The starting design is a 125-residue nanobody that sits against the C-terminal domain of an Enterobacterales quinolinate phosphoribosyl transferase, mainly through its third binding loop, CDR3. All structures and binding changes here come from a computational model judging predicted interfaces, not from measurement.

Target sequence: MGLSDAFLIKENHIIAAGSIKNAVEQAFWLHDDVPVEVEVESLDELQQALEAGADIVMLDNFSVDMMRQAVALTQQRAQLEVSGNVTHETLREYAETGVDYISVGALTKHVTALDLSMRFN

Starting binder sequence: EVQLVESGGGVVQPGGSLRLSCAASGFTFSDYAMSWVRQAPGKGPEWVSSILASGDGTLYADSVKGRFTISRDNSKNTLYLQMNSLRPEDTALYYCARDTGRRGSLRIPLNLKHSSQGTLVTVSS

In silico complex, binder last:
Amino acid sequence: MGLSDAFLIKENHIIAAGSIKNAVEQAFWLHDDVPVEVEVESLDELQQALEAGADIVMLDNFSVDMMRQAVALTQQRAQLEVSGNVTHETLREYAETGVDYISVGALTKHVTALDLSMRFN
Amino acid sequence: EVQLVESGGGVVQPGGSLRLSCAASGFTFSDYAMSWVRQAPGKGPEWVSSILASGDGTLYADSVKGRFTISRDNSKNTLYLQMNSLRPEDTALYYCARDTGRRGSLRIPLNLKHSSQGTLVTVSS
């Protein structure tokens, strides 16, 4: 199963579910054969997403130093994705941290997350 | 089984042009964004360009902007890269990658190993 089929859990969905753990569990329950992606804004949230079994974690607003810490914390339990401007410098810099992907063109990221959030609300 | 087969590489002089093709099979090609990635000798992978599943959105690395054009023909399950005004620093193994977990978004792989042979482009005088 490729990364193209993952469901994205965003902050609004986490709030509605009450926790990252609940949001991830509900996503697996609703979509039992699709990888789950969670967007996090801190290392604490990353730890919660990993404990809940997320397949992909989107690191929102992480500095390069935070990306390195995220890679170390993750220990390859999930794939790590960051968003940002795509230049030679950022591609090289972010690759050196050990994160797995840079995401661009995030307009359709909201399609799956909006659907999941509406179902919970 | 997903298969991606690149072709169209070769040796060309600086200023020259080449057109690369990527034939896709084993998945619904029109559902996925696609990318070209290159790897120069002794260097890590470098993202070159990406195109949305519909073909109506493209993005280019700064180093190739204005010289390279990505396109796709969903009826032929084929991705293309037109490379003009080639420079010696464009010398690399070029390969295509299926990308995006969601339609209309692009995930540029930073640490993916090649899953295909690629096609070699050599730009030298």

Numbering runs sequentially along each chain, not by an antibody scheme. Binder Leu106, Ile108 and Leu110 form backbone hydrogen bonds with target Val104, Ile102 and Asp100, respectively. Binder Arg102 and Arg107 meet acidic side chains, while the framework's Trp47 rests on target Val86 and Leu91. Each swap is made in the binder and compared with the parent, the best design so far.

If we make Leu110Phe, do we lose affinity? Yes, predicted affinity falls. The leucine nestles among target Leu91, Tyr94, Ala95 and Ile102, between a helix and a strand. With phenylalanine the binder cannot be placed reliably, so crowding by the ring is only an inference.

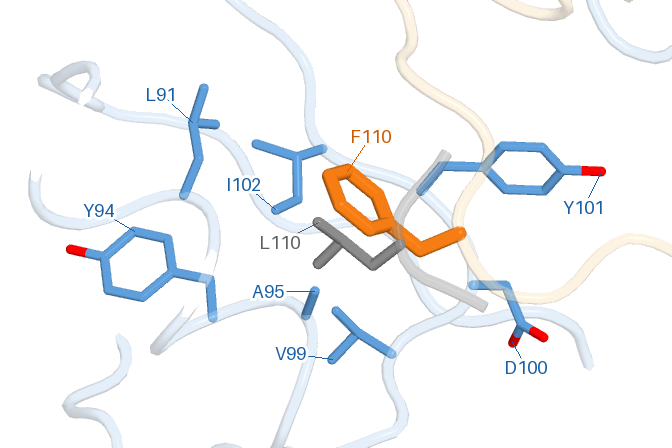
Leu110Phe, with the old side chain gray, the new one orange, and target residues including Leu91, Tyr94 and Ile102 blue. Each close-up shows one of several predicted models, with close polar atoms joined by dashes; the discussion ignores those that don't recur across predictions.

What is the verdict on Arg107Glu? Roughly neutral, the model predicts. Arginine forms salt bridges with target Glu37 and Glu81 and lies against Tyr101. Glutamate keeps the Tyr101 contact in a shifted pose but brings like charge near Glu81. The contacts do not explain why this costs so little.

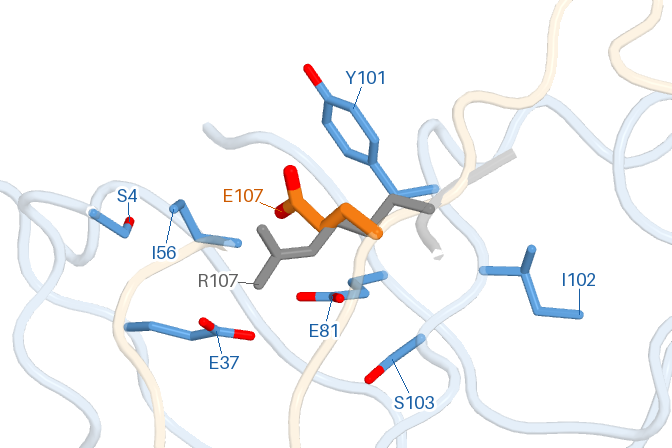
Arg107Glu beside target Glu37, Glu81 and Tyr101.

Does Leu106Gln damage binding to the target? It does; modelled binding suffers. The leucine bonds through its backbone to target Val104. Glutamine could in principle do the same, yet its design has no dependable pose, suggesting that the nonpolar side chain helps seat this stretch of loop.

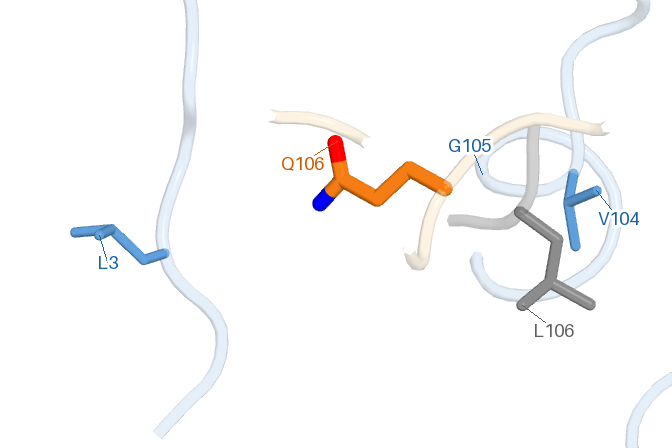
Leu106Gln near target Leu3, Val104 and Gly105.

Is Ile108Phe expected to increase affinity for the target? No; a decrease is expected. Isoleucine fits against target Val86 and Val104, whereas the phenylalanine design's placement is uncertain. A compact, branched side chain probably suits these valines better than a broad ring.

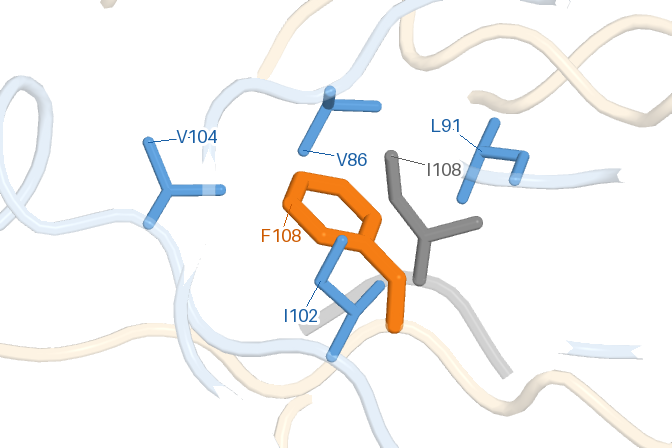
Ile108Phe among target Val86, Leu91, Ile102 and Val104.

Do we lose affinity with Leu110Tyr? Yes, computed affinity drops. Leucine's fit against the target helix around Tyr94 gives way to an unresolved pose. Both aromatic swaps here fare worse, which points to size or shape more than to tyrosine's hydroxyl.

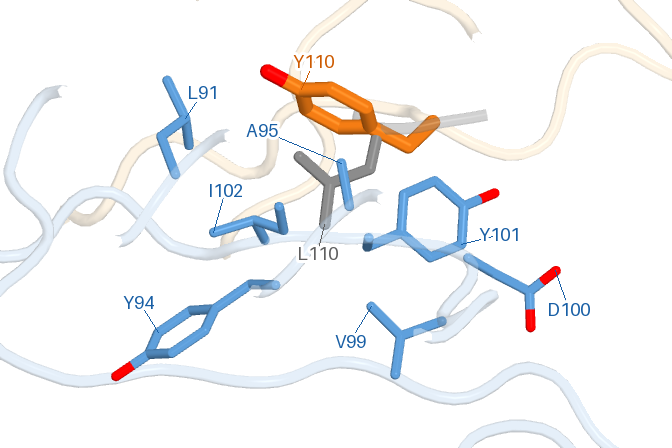
Leu110Tyr with target Leu91, Tyr94, Ala95 and Ile102.

And the verdict on Arg102Tyr? Detrimental, by prediction. Arginine touches target Leu8 and forms a salt bridge with Glu37. Neutral tyrosine cannot supply that charge pairing, a plausible cause, although its pose is too uncertain to confirm it.

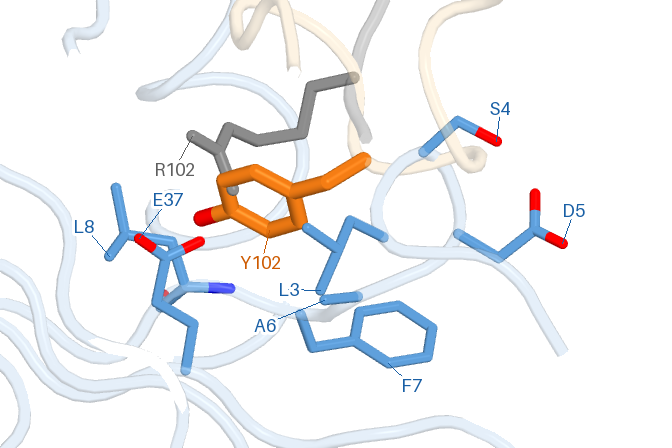
Arg102Tyr laid onto the parent's pose, near target Asp5, Leu8 and Glu37.

Does Gly104Glu, in CDR3, damage binding? It doesn't; predicted binding improves. Glycine only grazes target Gly105 and Thr108, and glutamate finds no lasting partner. The pose shifts and binder Arg102 leaves target Leu8, so direct contacts do not account for the gain. This design becomes the parent.

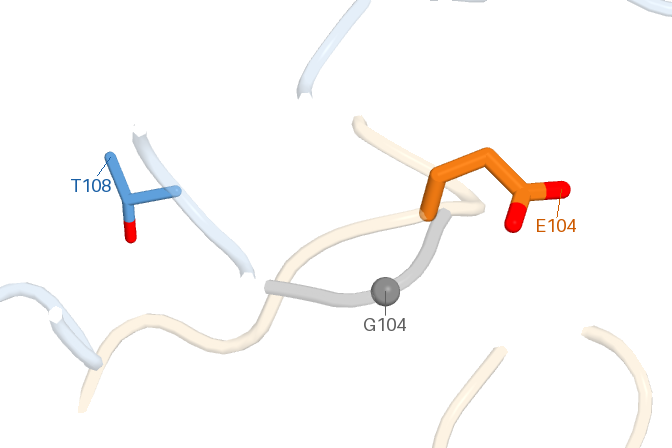
Gly104Glu shown with target Thr108.

Should we expect Gly101Pro to raise affinity? No; a decrease is expected. Neither residue holds on to the target at this CDR3 position. Elsewhere, binder Leu59 gains contact with target Leu107, while binder Trp47 loses target Leu91. Proline's constrained backbone may alter how the loop sits.

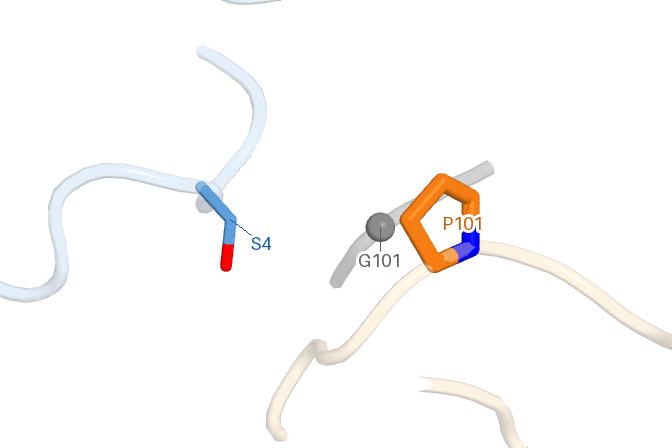
Gly101Pro shown with target Ser4.

If we make Ser105His in the same loop, does affinity fall? Yes, it falls in the model. Serine brushes target Thr108, and histidine merely brushes Leu107 instead. The ring adds bulk with little packing, but such faint contacts leave the cause unclear.

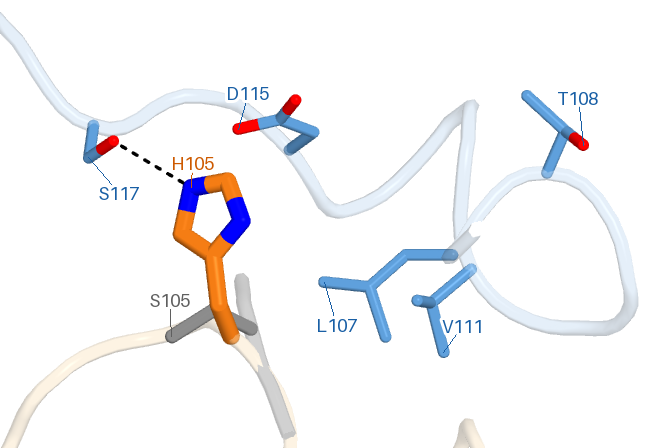
Ser105His near target Leu107 and Thr108.

How should we judge Thr100Tyr, early in CDR3? Its predicted effect is about neutral. Threonine already leans on target Tyr101, and tyrosine extends that contact to Ile56 and Gln79. Touching more surface brings no clear benefit, so the parent keeps threonine.

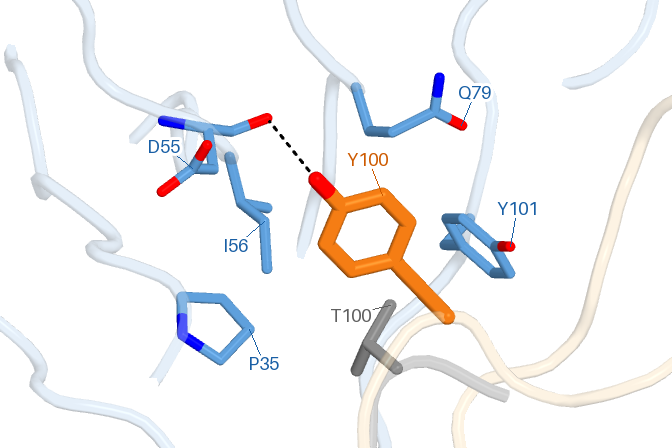
Thr100Tyr beside target Ile56, Gln79 and Tyr101.

Does Leu59Arg, just past CDR2, harm binding? It does; computed binding suffers badly. Leucine rests against target Val104, while the arginine design has no trustworthy placement. A long, charged side chain is probably a poor match for this nonpolar spot.

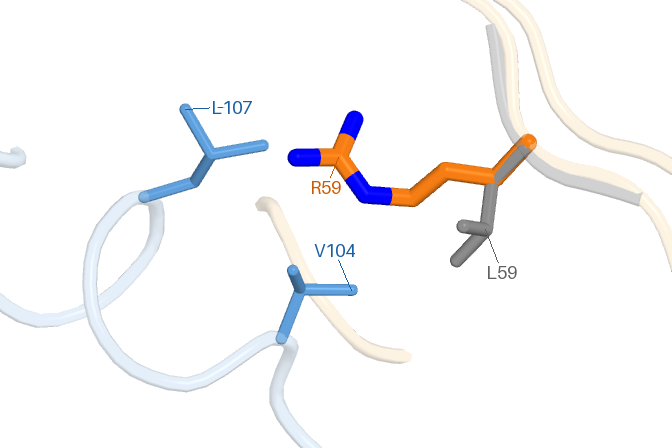
Leu59Arg laid onto the parent's pose, near target Val104 and Leu107.

Is Gly101Asp expected to strengthen binding? No; weaker binding is expected. Where glycine has no steady partner, aspartate touches target Ile56 and comes close to Glu37, where repulsion may matter. Binder Arg107 loses its salt bridge to that glutamate and binder Leu110 loses target Val99, although binder Ile108 gains target Leu91.

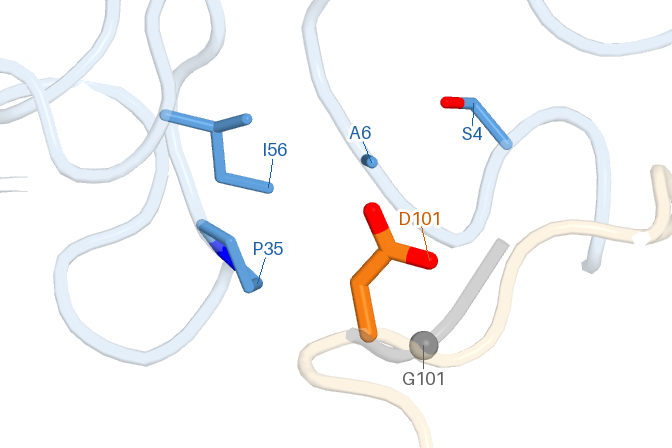
Gly101Asp with target Ser4, Ala6, Pro35 and Ile56.

If we make Gly101Lys, do we lose affinity? Yes, predicted affinity declines. Unlike glycine, lysine touches and hydrogen-bonds to target Ser4, and binder Ile108 again gains target Leu91. But the bridge from binder Arg107 to target Glu37 breaks with either charge, hinting that this parent's loop has trouble accommodating a side chain here.

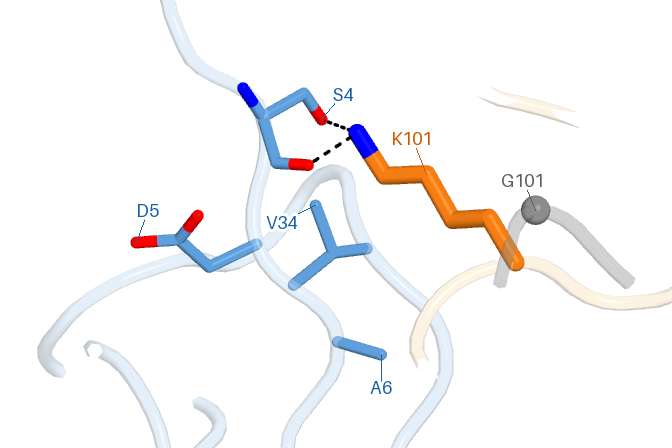
Gly101Lys near target Ser4, Asp5 and Ala6.

What is the verdict on Leu52Tyr, in CDR2? Beneficial, according to the model. Leucine makes no consistent contact, whereas tyrosine hydrogen-bonds to the backbone of target Gly105 and lies against Leu107. Its reach and hydroxyl seem to suit this target loop. The pose shifts and binder Leu110 loses target Val99, but the parent is now Gly104Glu+Leu52Tyr.

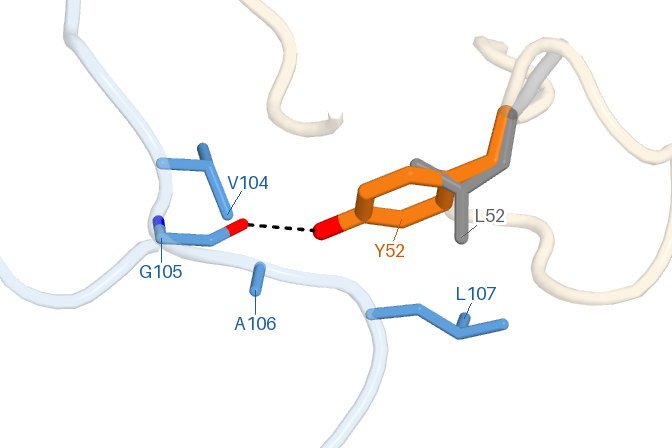
Leu52Tyr with the old binder laid onto the new pose, beside target Gly105, Ala106 and Leu107.

Does Gly101Asp damage binding in this parent? It doesn't; modelled binding improves. Glycine skims target Ser4 and Asp5, while aspartate settles against Ala6, with no close approach to Glu37 evident. The pose that comes with binder Tyr52 probably gives the same swap different surroundings. Gly101Asp is carried forward.

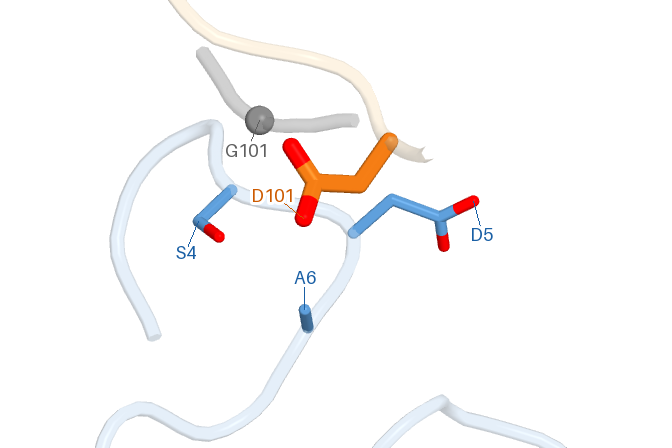
Gly101Asp beside target Ser4, Asp5 and Ala6.

Is Leu59Phe expected to increase affinity? No; a large decrease is expected. Leucine now contacts target Val86 and Val104, and phenylalanine leaves the binder without a convincing pose. Since arginine also fares badly here, the position appears to need leucine's size and shape as well as its nonpolar character.

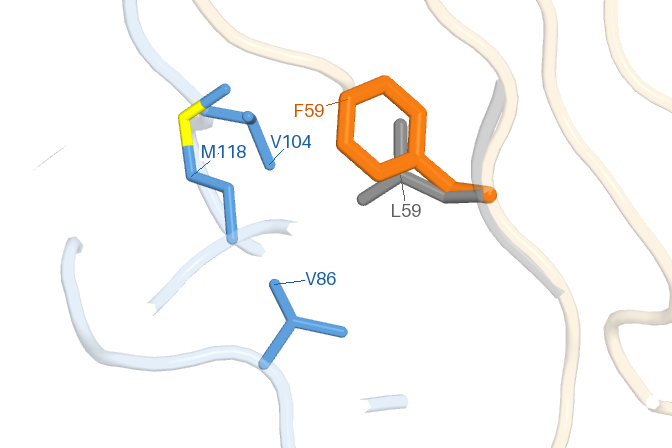
Leu59Phe laid onto the parent's pose, near target Val86, Val104 and Met118.

If we make Tyr52Ala, do we lose affinity? Yes, predicted affinity falls sharply. Alanine gives up tyrosine's hydrogen bond to target Gly105 and its packing against Ala106 and Leu107. As the pose shifts, binder Thr100 gains a hydrogen bond to target Tyr101, but binder Arg107 loses target Glu37, and binder Asn111 loses its bonds to target Ala95 and Val99. The tyrosine seems to help position the wider interface.

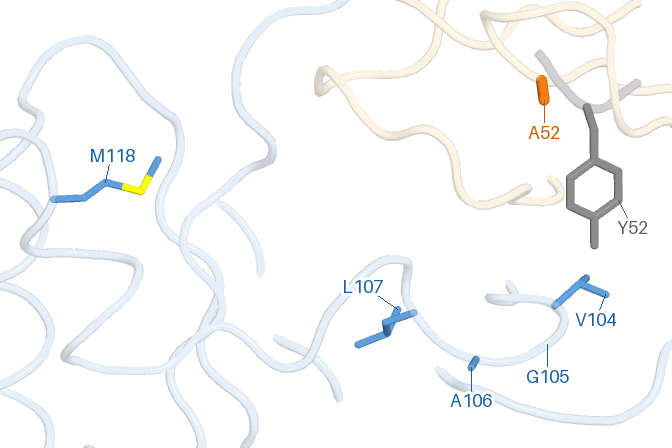
Tyr52Ala with target Gly105, Ala106 and Leu107.

The best design overall is Leu52Tyr+Gly101Asp+Gly104Glu. It is predicted to bind far better than the start, with moderate confidence in its modelled interface.

Final binder sequence: EVQLVESGGGVVQPGGSLRLSCAASGFTFSDYAMSWVRQAPGKGPEWVSSIYASGDGTLYADSVKGRFTISRDNSKNTLYLQMNSLRPEDTALYYCARDTDRRESLRIPLNLKHSSQGTLVTVSS

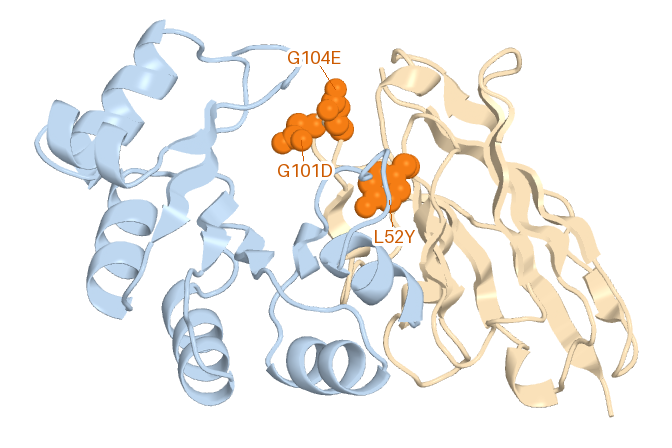
The whole final complex, with the target pale blue, the binder pale orange and the side chains of Leu52Tyr+Gly101Asp+Gly104Glu as orange spheres.

Against this target, the predictions favor a CDR3 that pairs its backbone with target Asp100 through Val104 and carries aliphatic side chains at binder Leu106, Ile108 and Leu110. Outside that loop, they favor binder Leu59 against the target's valines and a tyrosine at 52 that reaches the target loop at Gly105. Binder Arg102, which ends up paired with target Asp5, is preferred over tyrosine, while positions 100 and 107 tolerate the swaps tried.

The predictions also favor glutamate at binder 104, for unclear reasons, and aspartate at 101, though only once Tyr52 is present. They argue against aromatic rings at binder 59, 108 and 110, arginine at 59, glutamine at 106, histidine at 105 and trimming 52 to alanine. Proline and lysine at 101 are disfavored too, though both are tried only without Tyr52.